Interviewer: The target is a GyrI-like small molecule binding domain-containing protein from the Terrabacteria group, with this sequence: MEFLTIEEGLCVQCMHIGPFDDEPGTIARMDQYLLENGYENDFSKERFHHEIYLSDARRVAPEKWRTVIRHPIK

The starting design is a 74-residue minibinder: QSNELTILRSRYTILQVSDGLYLLIDDEVTGYGIIDPELGNILTYPIDEEDEKESDEEILEYLEALLDRYKRQQ

In silico complex, binder last:
């Protein structure tokens, strides 16, 4: 077995609480923070939107889902 | 509940454990994940529950279903 290390790089991240439909609100807050602090998104073929699902969707109601959203920035 | 917004330099480690399924070690979680090149997404599911009861195929099916749900809700 061989492990590969991925340098994701400089990112902004934020916890999203709730259903996936509501993610644009969380993303808008992240984007506003970037604007106010002189950062920009840096999406590319190698730099992705990253979602980390901390809640098991089979057992947790959508209103209580905890998802970390991470975006590449520069 | 947290709206904590963080700037970080991110690095994670991946190992392909079966076709389409990866083990990911990230600052926030150690878990299984899939990478969807069409969305440019990484979706991660934590190991720390039920991992001894689920096969790689069952985990992959769950992640693919979750991805489908995400696509329908965006």

How does it sit?

Designer: Binder strand 1 pairs backbone to backbone with the target from L4 to Q13, and strand 4 does so with target H49, E51 and Y53. Binder helix 2 lies across target F20 and Y53. All structures and outcomes here are computed rather than measured, with each effect judged by comparing predicted interfaces.

Interviewer: What does the mutation E49->F do to the binder?

Designer: It ranks about the same, so the starting design stays. Neither glutamate nor phenylalanine keeps in touch with the target from this helix 1 position.

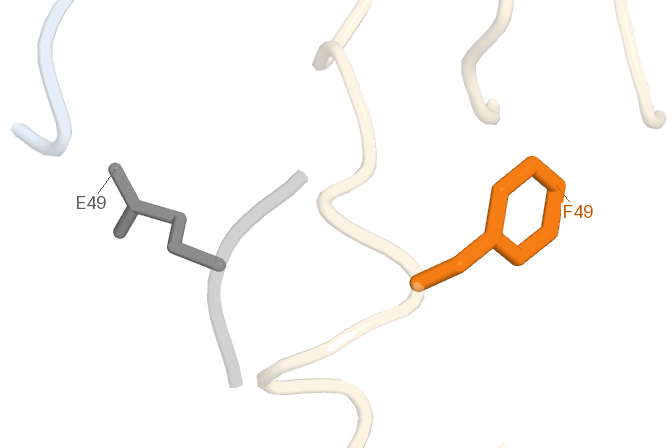
E49->F is shown with the old binder laid onto the new pose, the old side chain gray and the new orange; target residues, otherwise blue, are too distant to appear. Only one of the repeated predictions is pictured each time, with dashes for its possible hydrogen bonds; the text counts only contacts that most of the models share.

Interviewer: And N41->A/Q73->L?

Designer: That is predicted to bind far more tightly and becomes the best design so far. On strand 4, asparagine rests against target H49, whereas alanine only grazes it and F48. On helix 2, leucine meets target F20 and D21, as glutamine does. Binder I35 also gains contact with target F48. Better nonpolar packing may help, but this step doesn't separate the mutations.

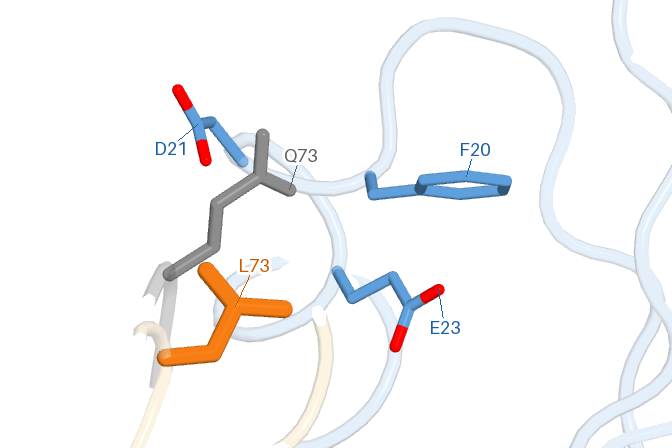
Q73->L is shown near target F20, D21 and E23, with the old binder laid onto the new pose.

Interviewer: What about A41->M/I42->L, both on strand 4?

Designer: The pair ranks worse and is dropped. Methionine leans on target H49, and leucine keeps isoleucine's backbone bonds and its contacts with target F48 and H50. However, binder Y70 loses target H49, and binder L15 loses target E2. Crowding around H49 is possible, as is a cost of replacing strand-friendly isoleucine.

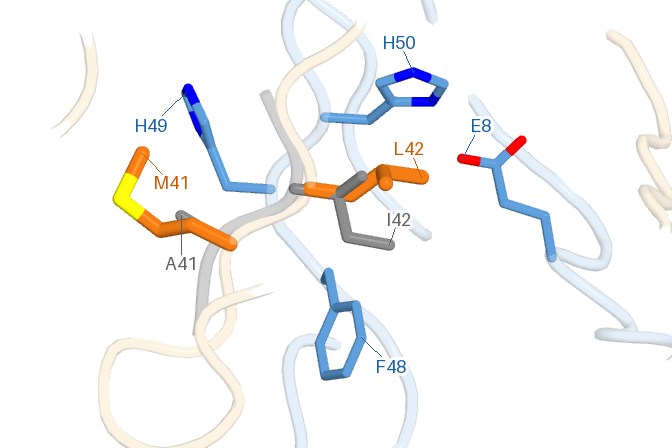
A41->M/I42->L appears with target E8, F48, H49 and H50.

Interviewer: How does D51->I fare?

Designer: It is a better predicted binder and is carried forward. The helix 1 aspartate only brushes target R59, and isoleucine has no lasting partner. Binder E54 moves near the like-charged target D56, so the contacts don't explain the gain.

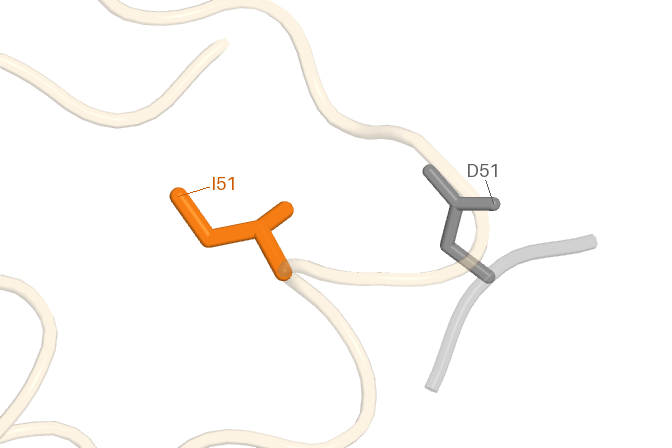
D51->I is shown with the old binder laid onto the new pose and no target residue close enough to draw.

Interviewer: What happens with I35->S/L43->E?

Designer: It is predicted to bind far more weakly and is discarded. Serine on strand 3 gives up isoleucine's contact with target F48. On strand 4, leucine lies against target E51 and Y53; glutamate hydrogen-bonds to that tyrosine but puts a negative charge beside E51. Binder D26 also loses its salt bridge to target R70. Repulsion and lost hydrophobic contact could each contribute.

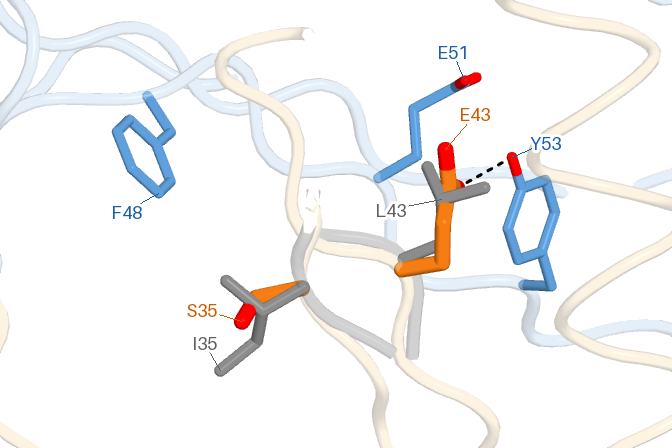
I35->S/L43->E is drawn with target F48, E51 and Y53.

Interviewer: And L5->A/I7->R on strand 1?

Designer: The ranking hardly moves, so neither is kept. Alanine retains target M30 and Y33 but loses V12 and C14. Arginine retains target L10 and Y33, loses V12 and I73, and hydrogen-bonds to target Y39. New polar contacts may offset the reduced packing.

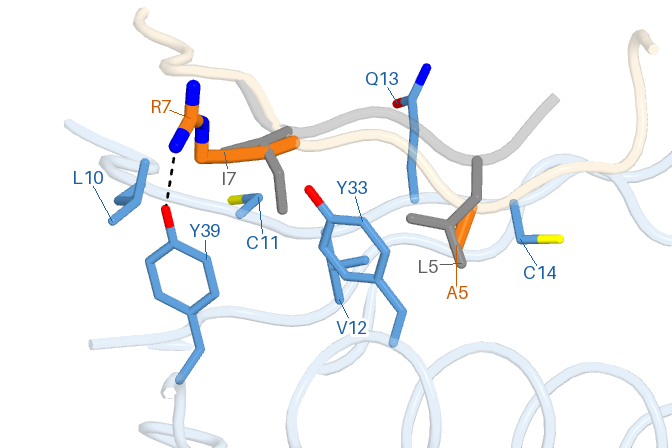
L5->A/I7->R is shown among target residues including L10, V12, C14, Y33 and Y39.

Interviewer: What does Y70->Q do on helix 2?

Designer: It makes a poorer predicted binder, and tyrosine stays. The ring's contact with target H49 gives way to a hydrogen bond with target E51. Meanwhile, binder R69 loses its salt bridges to target E23 and E51 and its hydrogen bond to target Y53. Glutamine's new bond seems to come at its neighbor's expense.

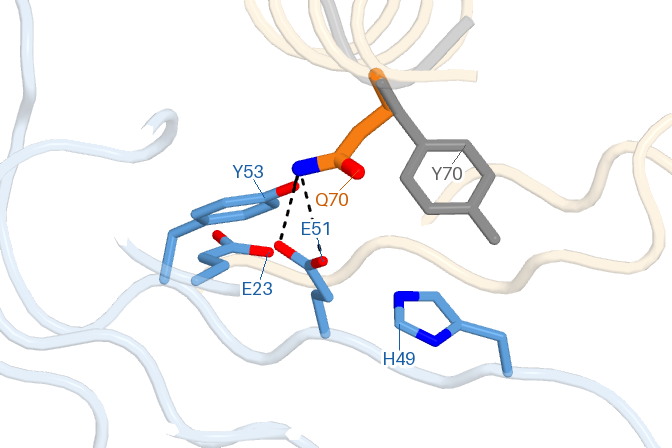
Y70->Q appears beside target E23, H49, E51 and Y53.

Interviewer: How about L15->Y?

Designer: Predicted binding is essentially unchanged, and leucine remains. Either side chain on strand 1 lies against target M1, E2 and F3, so the ring finds no new partner.

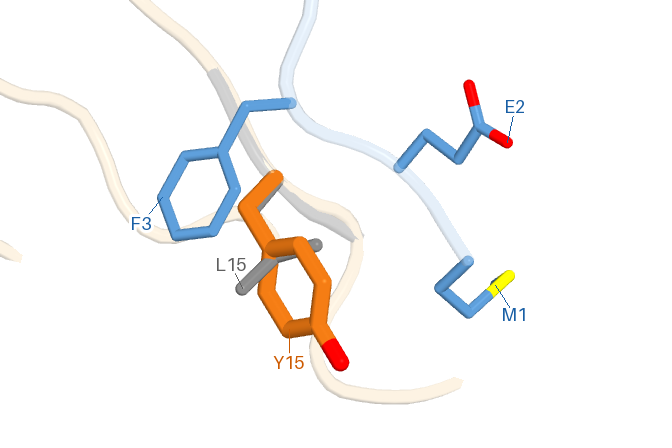
L15->Y is drawn with target M1, E2 and F3.

Interviewer: And L8->I?

Designer: It ranks level with the best design so far and isn't adopted. Both residues bond to the backbone of target C11 from strand 1 and touch target C11 and Q13. Isoleucine also reaches target R70, without evident benefit.

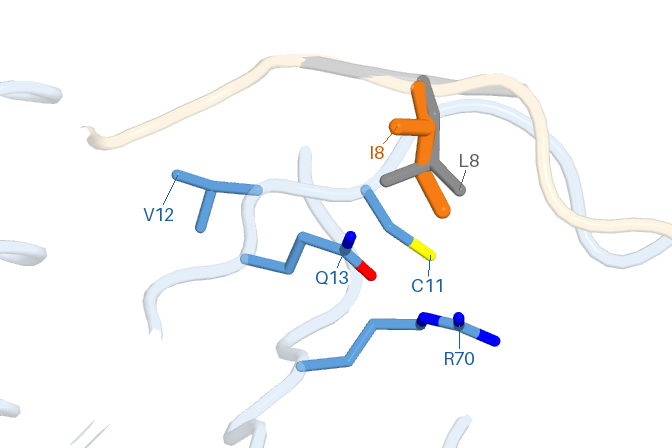
L8->I is shown with target C11, V12, Q13 and R70.

Interviewer: What comes of T6->R on the same strand?

Designer: There is no real change in rank, so threonine stays. Both residues pair with target Q13 through the backbone, which probably explains why such different side chains are tolerated.

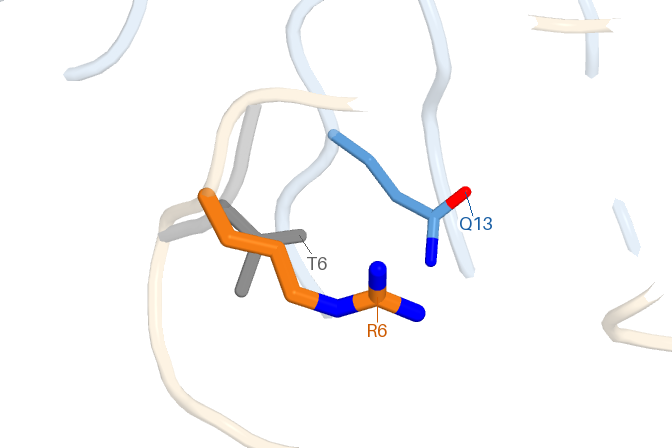
T6->R appears next to target Q13.

Interviewer: What about Y45->V/L73->Q?

Designer: This step is predicted to bind better, giving a new best design so far. On strand 4, valine keeps tyrosine's contact with target Y53 but leaves D56. Position 73 returns to glutamine, which hydrogen-bonds to the backbone of target F20, where leucine by now only skims the surface. Binder E28 and T44 settle against target I52, while binder P46 shifts from there to target L54. Valine's preference for strands or the new hydrogen bond could be responsible.

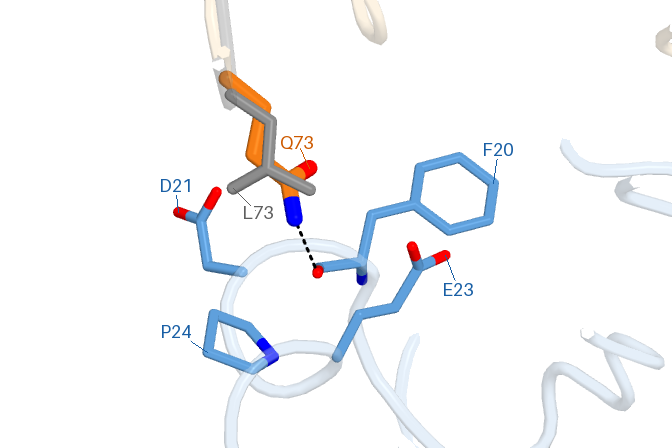
L73->Q is drawn with target F20, D21, E23 and P24.

Interviewer: How does G40->V/P46->E compare?

Designer: It ranks much the same and is set aside. Valine keeps glycine's backbone bond to target H49 and adds contact with target F48. Glutamate touches target L54, as proline does, and adds a backbone bond to target Y53, plausibly through the amide hydrogen that proline lacks.

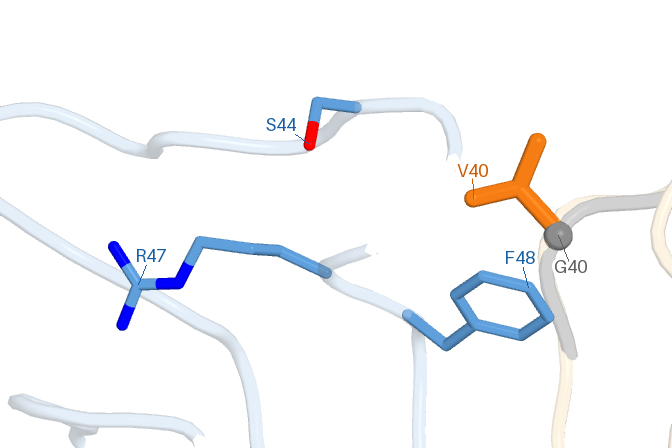
G40->V is shown near target S44, R47 and F48.

Interviewer: And I14->L on strand 1?

Designer: Predicted binding holds steady, and isoleucine stays. Leucine preserves the backbone bond to target L4 and the contact with target I6. It loses side-chain packing against L4, apparently at little cost.

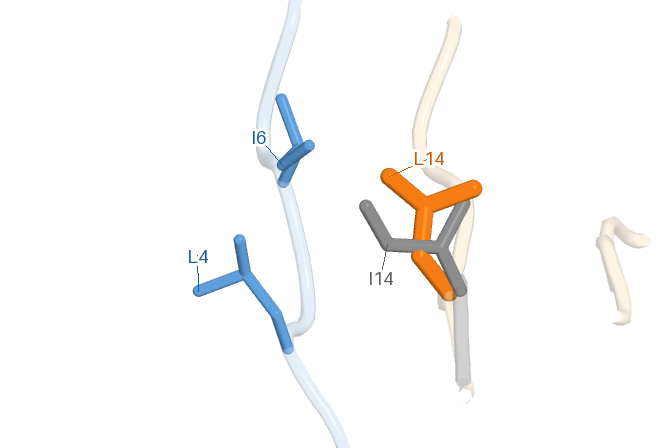
I14->L appears with target L4 and I6.

Interviewer: What does G40->A/P46->L give?

Designer: A comparable predicted binder, which isn't carried forward. Alanine adds contact with target F48 while keeping the backbone bond to H49. Leucine stays against target L54 and bonds to the backbone of Y53. These strand 4 positions appear to tolerate several side chains.

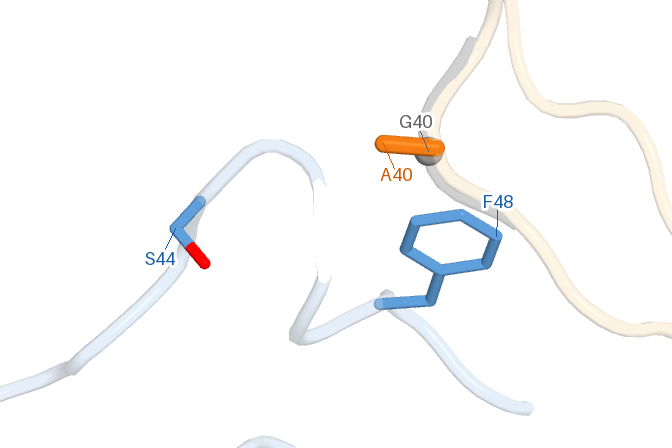
G40->A is drawn beside target S44 and F48.

Interviewer: How about D26->S/Y70->H?

Designer: It ranks about equally, leaving the best design so far in place. Serine on strand 2 loses the salt bridge to target R70, though binder S10 gains a hydrogen bond to that arginine. Histidine rests on target H49 as tyrosine does, suggesting that another ring can fill the role.

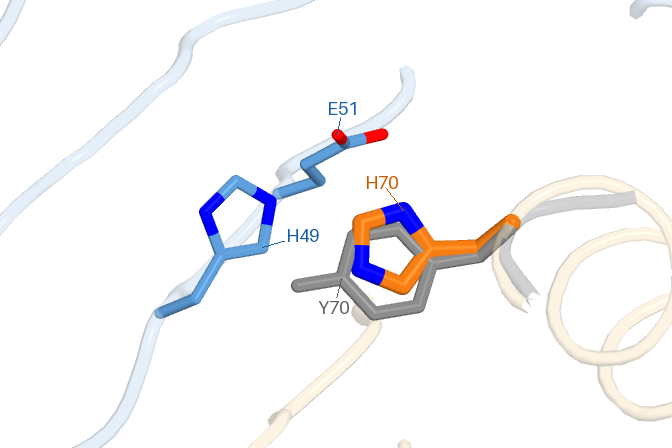
Y70->H is shown with target H49 and E51.

Interviewer: And E4->Q/E50->D?

Designer: Predicted affinity is similar, so neither is retained. In a loop, glutamine turns a glancing contact with target M15 into a firmer one. On helix 1, aspartate forms a salt bridge with target R59, which glutamate scarcely reaches. Such charge pairs often add little when water competes for them.

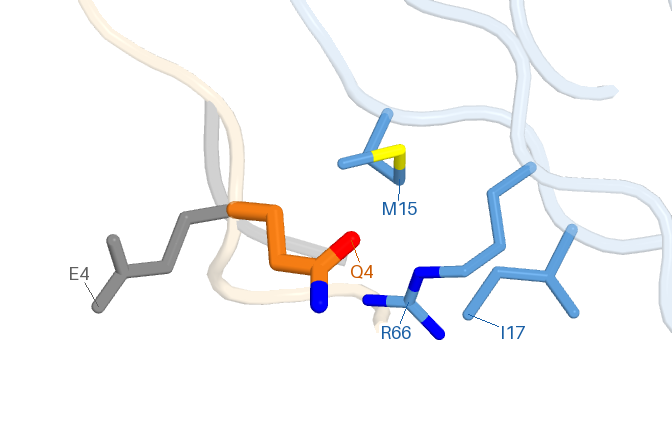
E4->Q appears near target M15, I17 and R66.

Interviewer: What happens with S10->Q/Y70->K?

Designer: That design is predicted to bind worse and is dropped. Glutamine keeps strand 1's backbone bonds to target E8 and G9 but loses serine's additional hydrogen bond to E8. Lysine leaves target H49 for F20 and Y53 and forms salt bridges with target E23 and E51, just as binder R69 loses them. This resembles the competition suggested by Y70->Q, although either mutation could contribute.

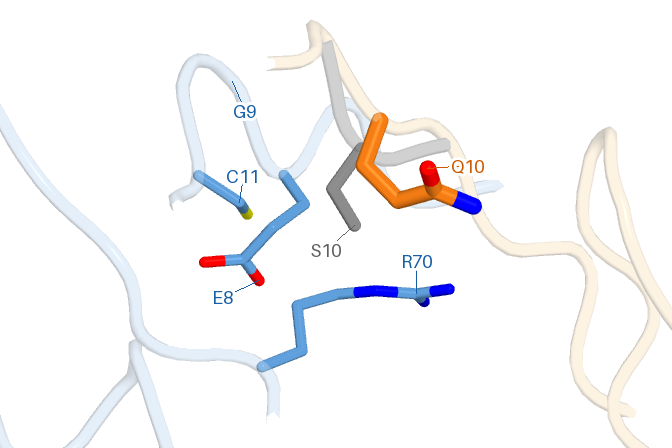
S10->Q is drawn with target E8, G9, C11 and R70.

Interviewer: What does L8->I do in the current background?

Designer: Once again it ranks about the same, and leucine stays. The contacts with target C11 and Q13 persist, isoleucine adds target R70, and binder I7 now meets target Y39.

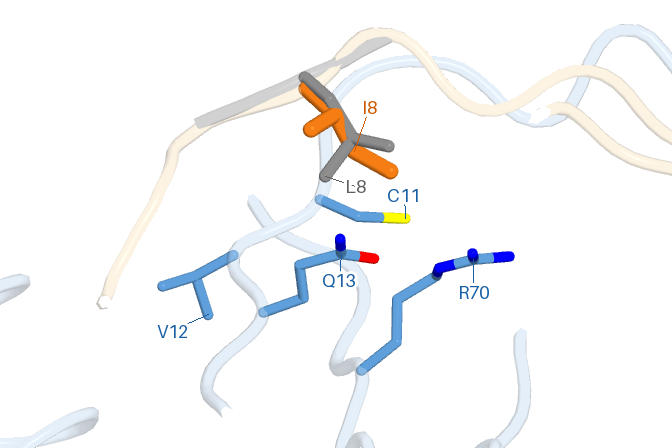
L8->I appears among target C11, V12, Q13 and R70.

Interviewer: And E28->H?

Designer: It makes no appreciable difference to predicted binding and isn't kept. The loop glutamate hydrogen-bonds to target Q13 and lies against target I52, while histidine only grazes target Q13 and R70. The glutamate's contacts therefore seem dispensable.

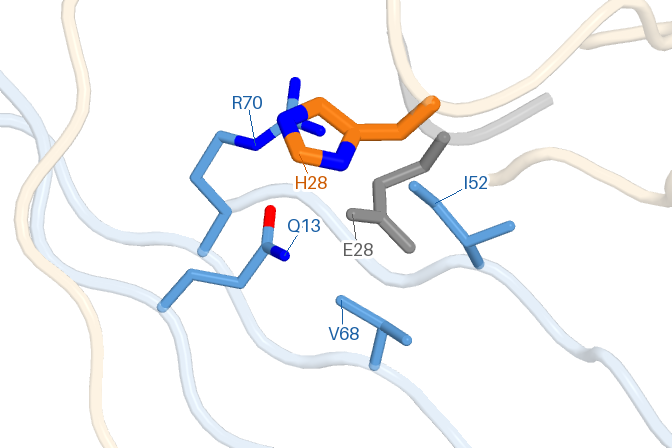
E28->H is shown with target Q13, I52, V68 and R70.

Interviewer: Which design ranks best overall?

Designer: The one carrying N41->A/Y45->V/D51->I, with position 73 back at glutamine. It ranks far better than the start, and its interface is confidently predicted. Its sequence is: QSNELTILRSRYTILQVSDGLYLLIDDEVTGYGIIDPELGAILTVPIDEEIEKESDEEILEYLEALLDRYKRQQ

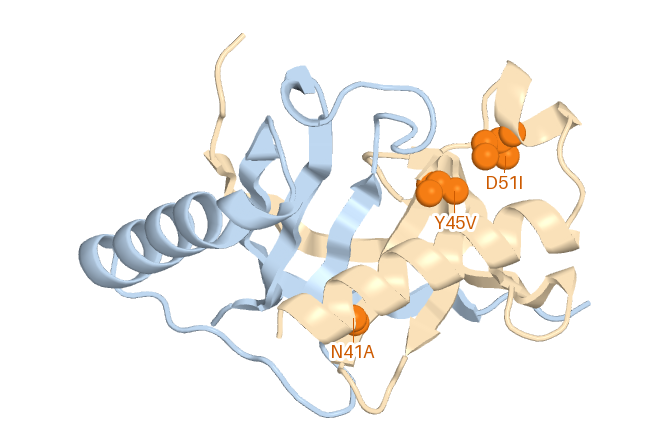
The whole final complex has the target in pale blue and the binder in pale orange, with side chains that differ from the start as orange spheres.

Interviewer: So what does this target want from a binder?

Designer: The predictions favor backbone pairing along both target segments, through binder positions 6, 8, 10, 12 and 14, and through 40, 42 and 44. Several side chains along these strands can vary, and extra contacts there often leave the rank unchanged.

Around strand 4, they favor nonpolar residues: binder I35 and I42 against target F48, binder L43 and V45 against target Y53, and a small alanine at binder position 41. That evidence comes from paired mutations, so individual contributions remain uncertain. Isoleucine at binder position 51 is favored by itself, for no reason the contacts reveal.

On helix 2, they favor a ring at position 70 against target H49, leaving binder R69 to pair with target E23 and E51. They argue against glutamine or lysine at 70 competing for those acids and, more tentatively, against adding bulk at 41, removing the hydrophobic side chain at 35, or placing a negative charge at 43 beside target E51.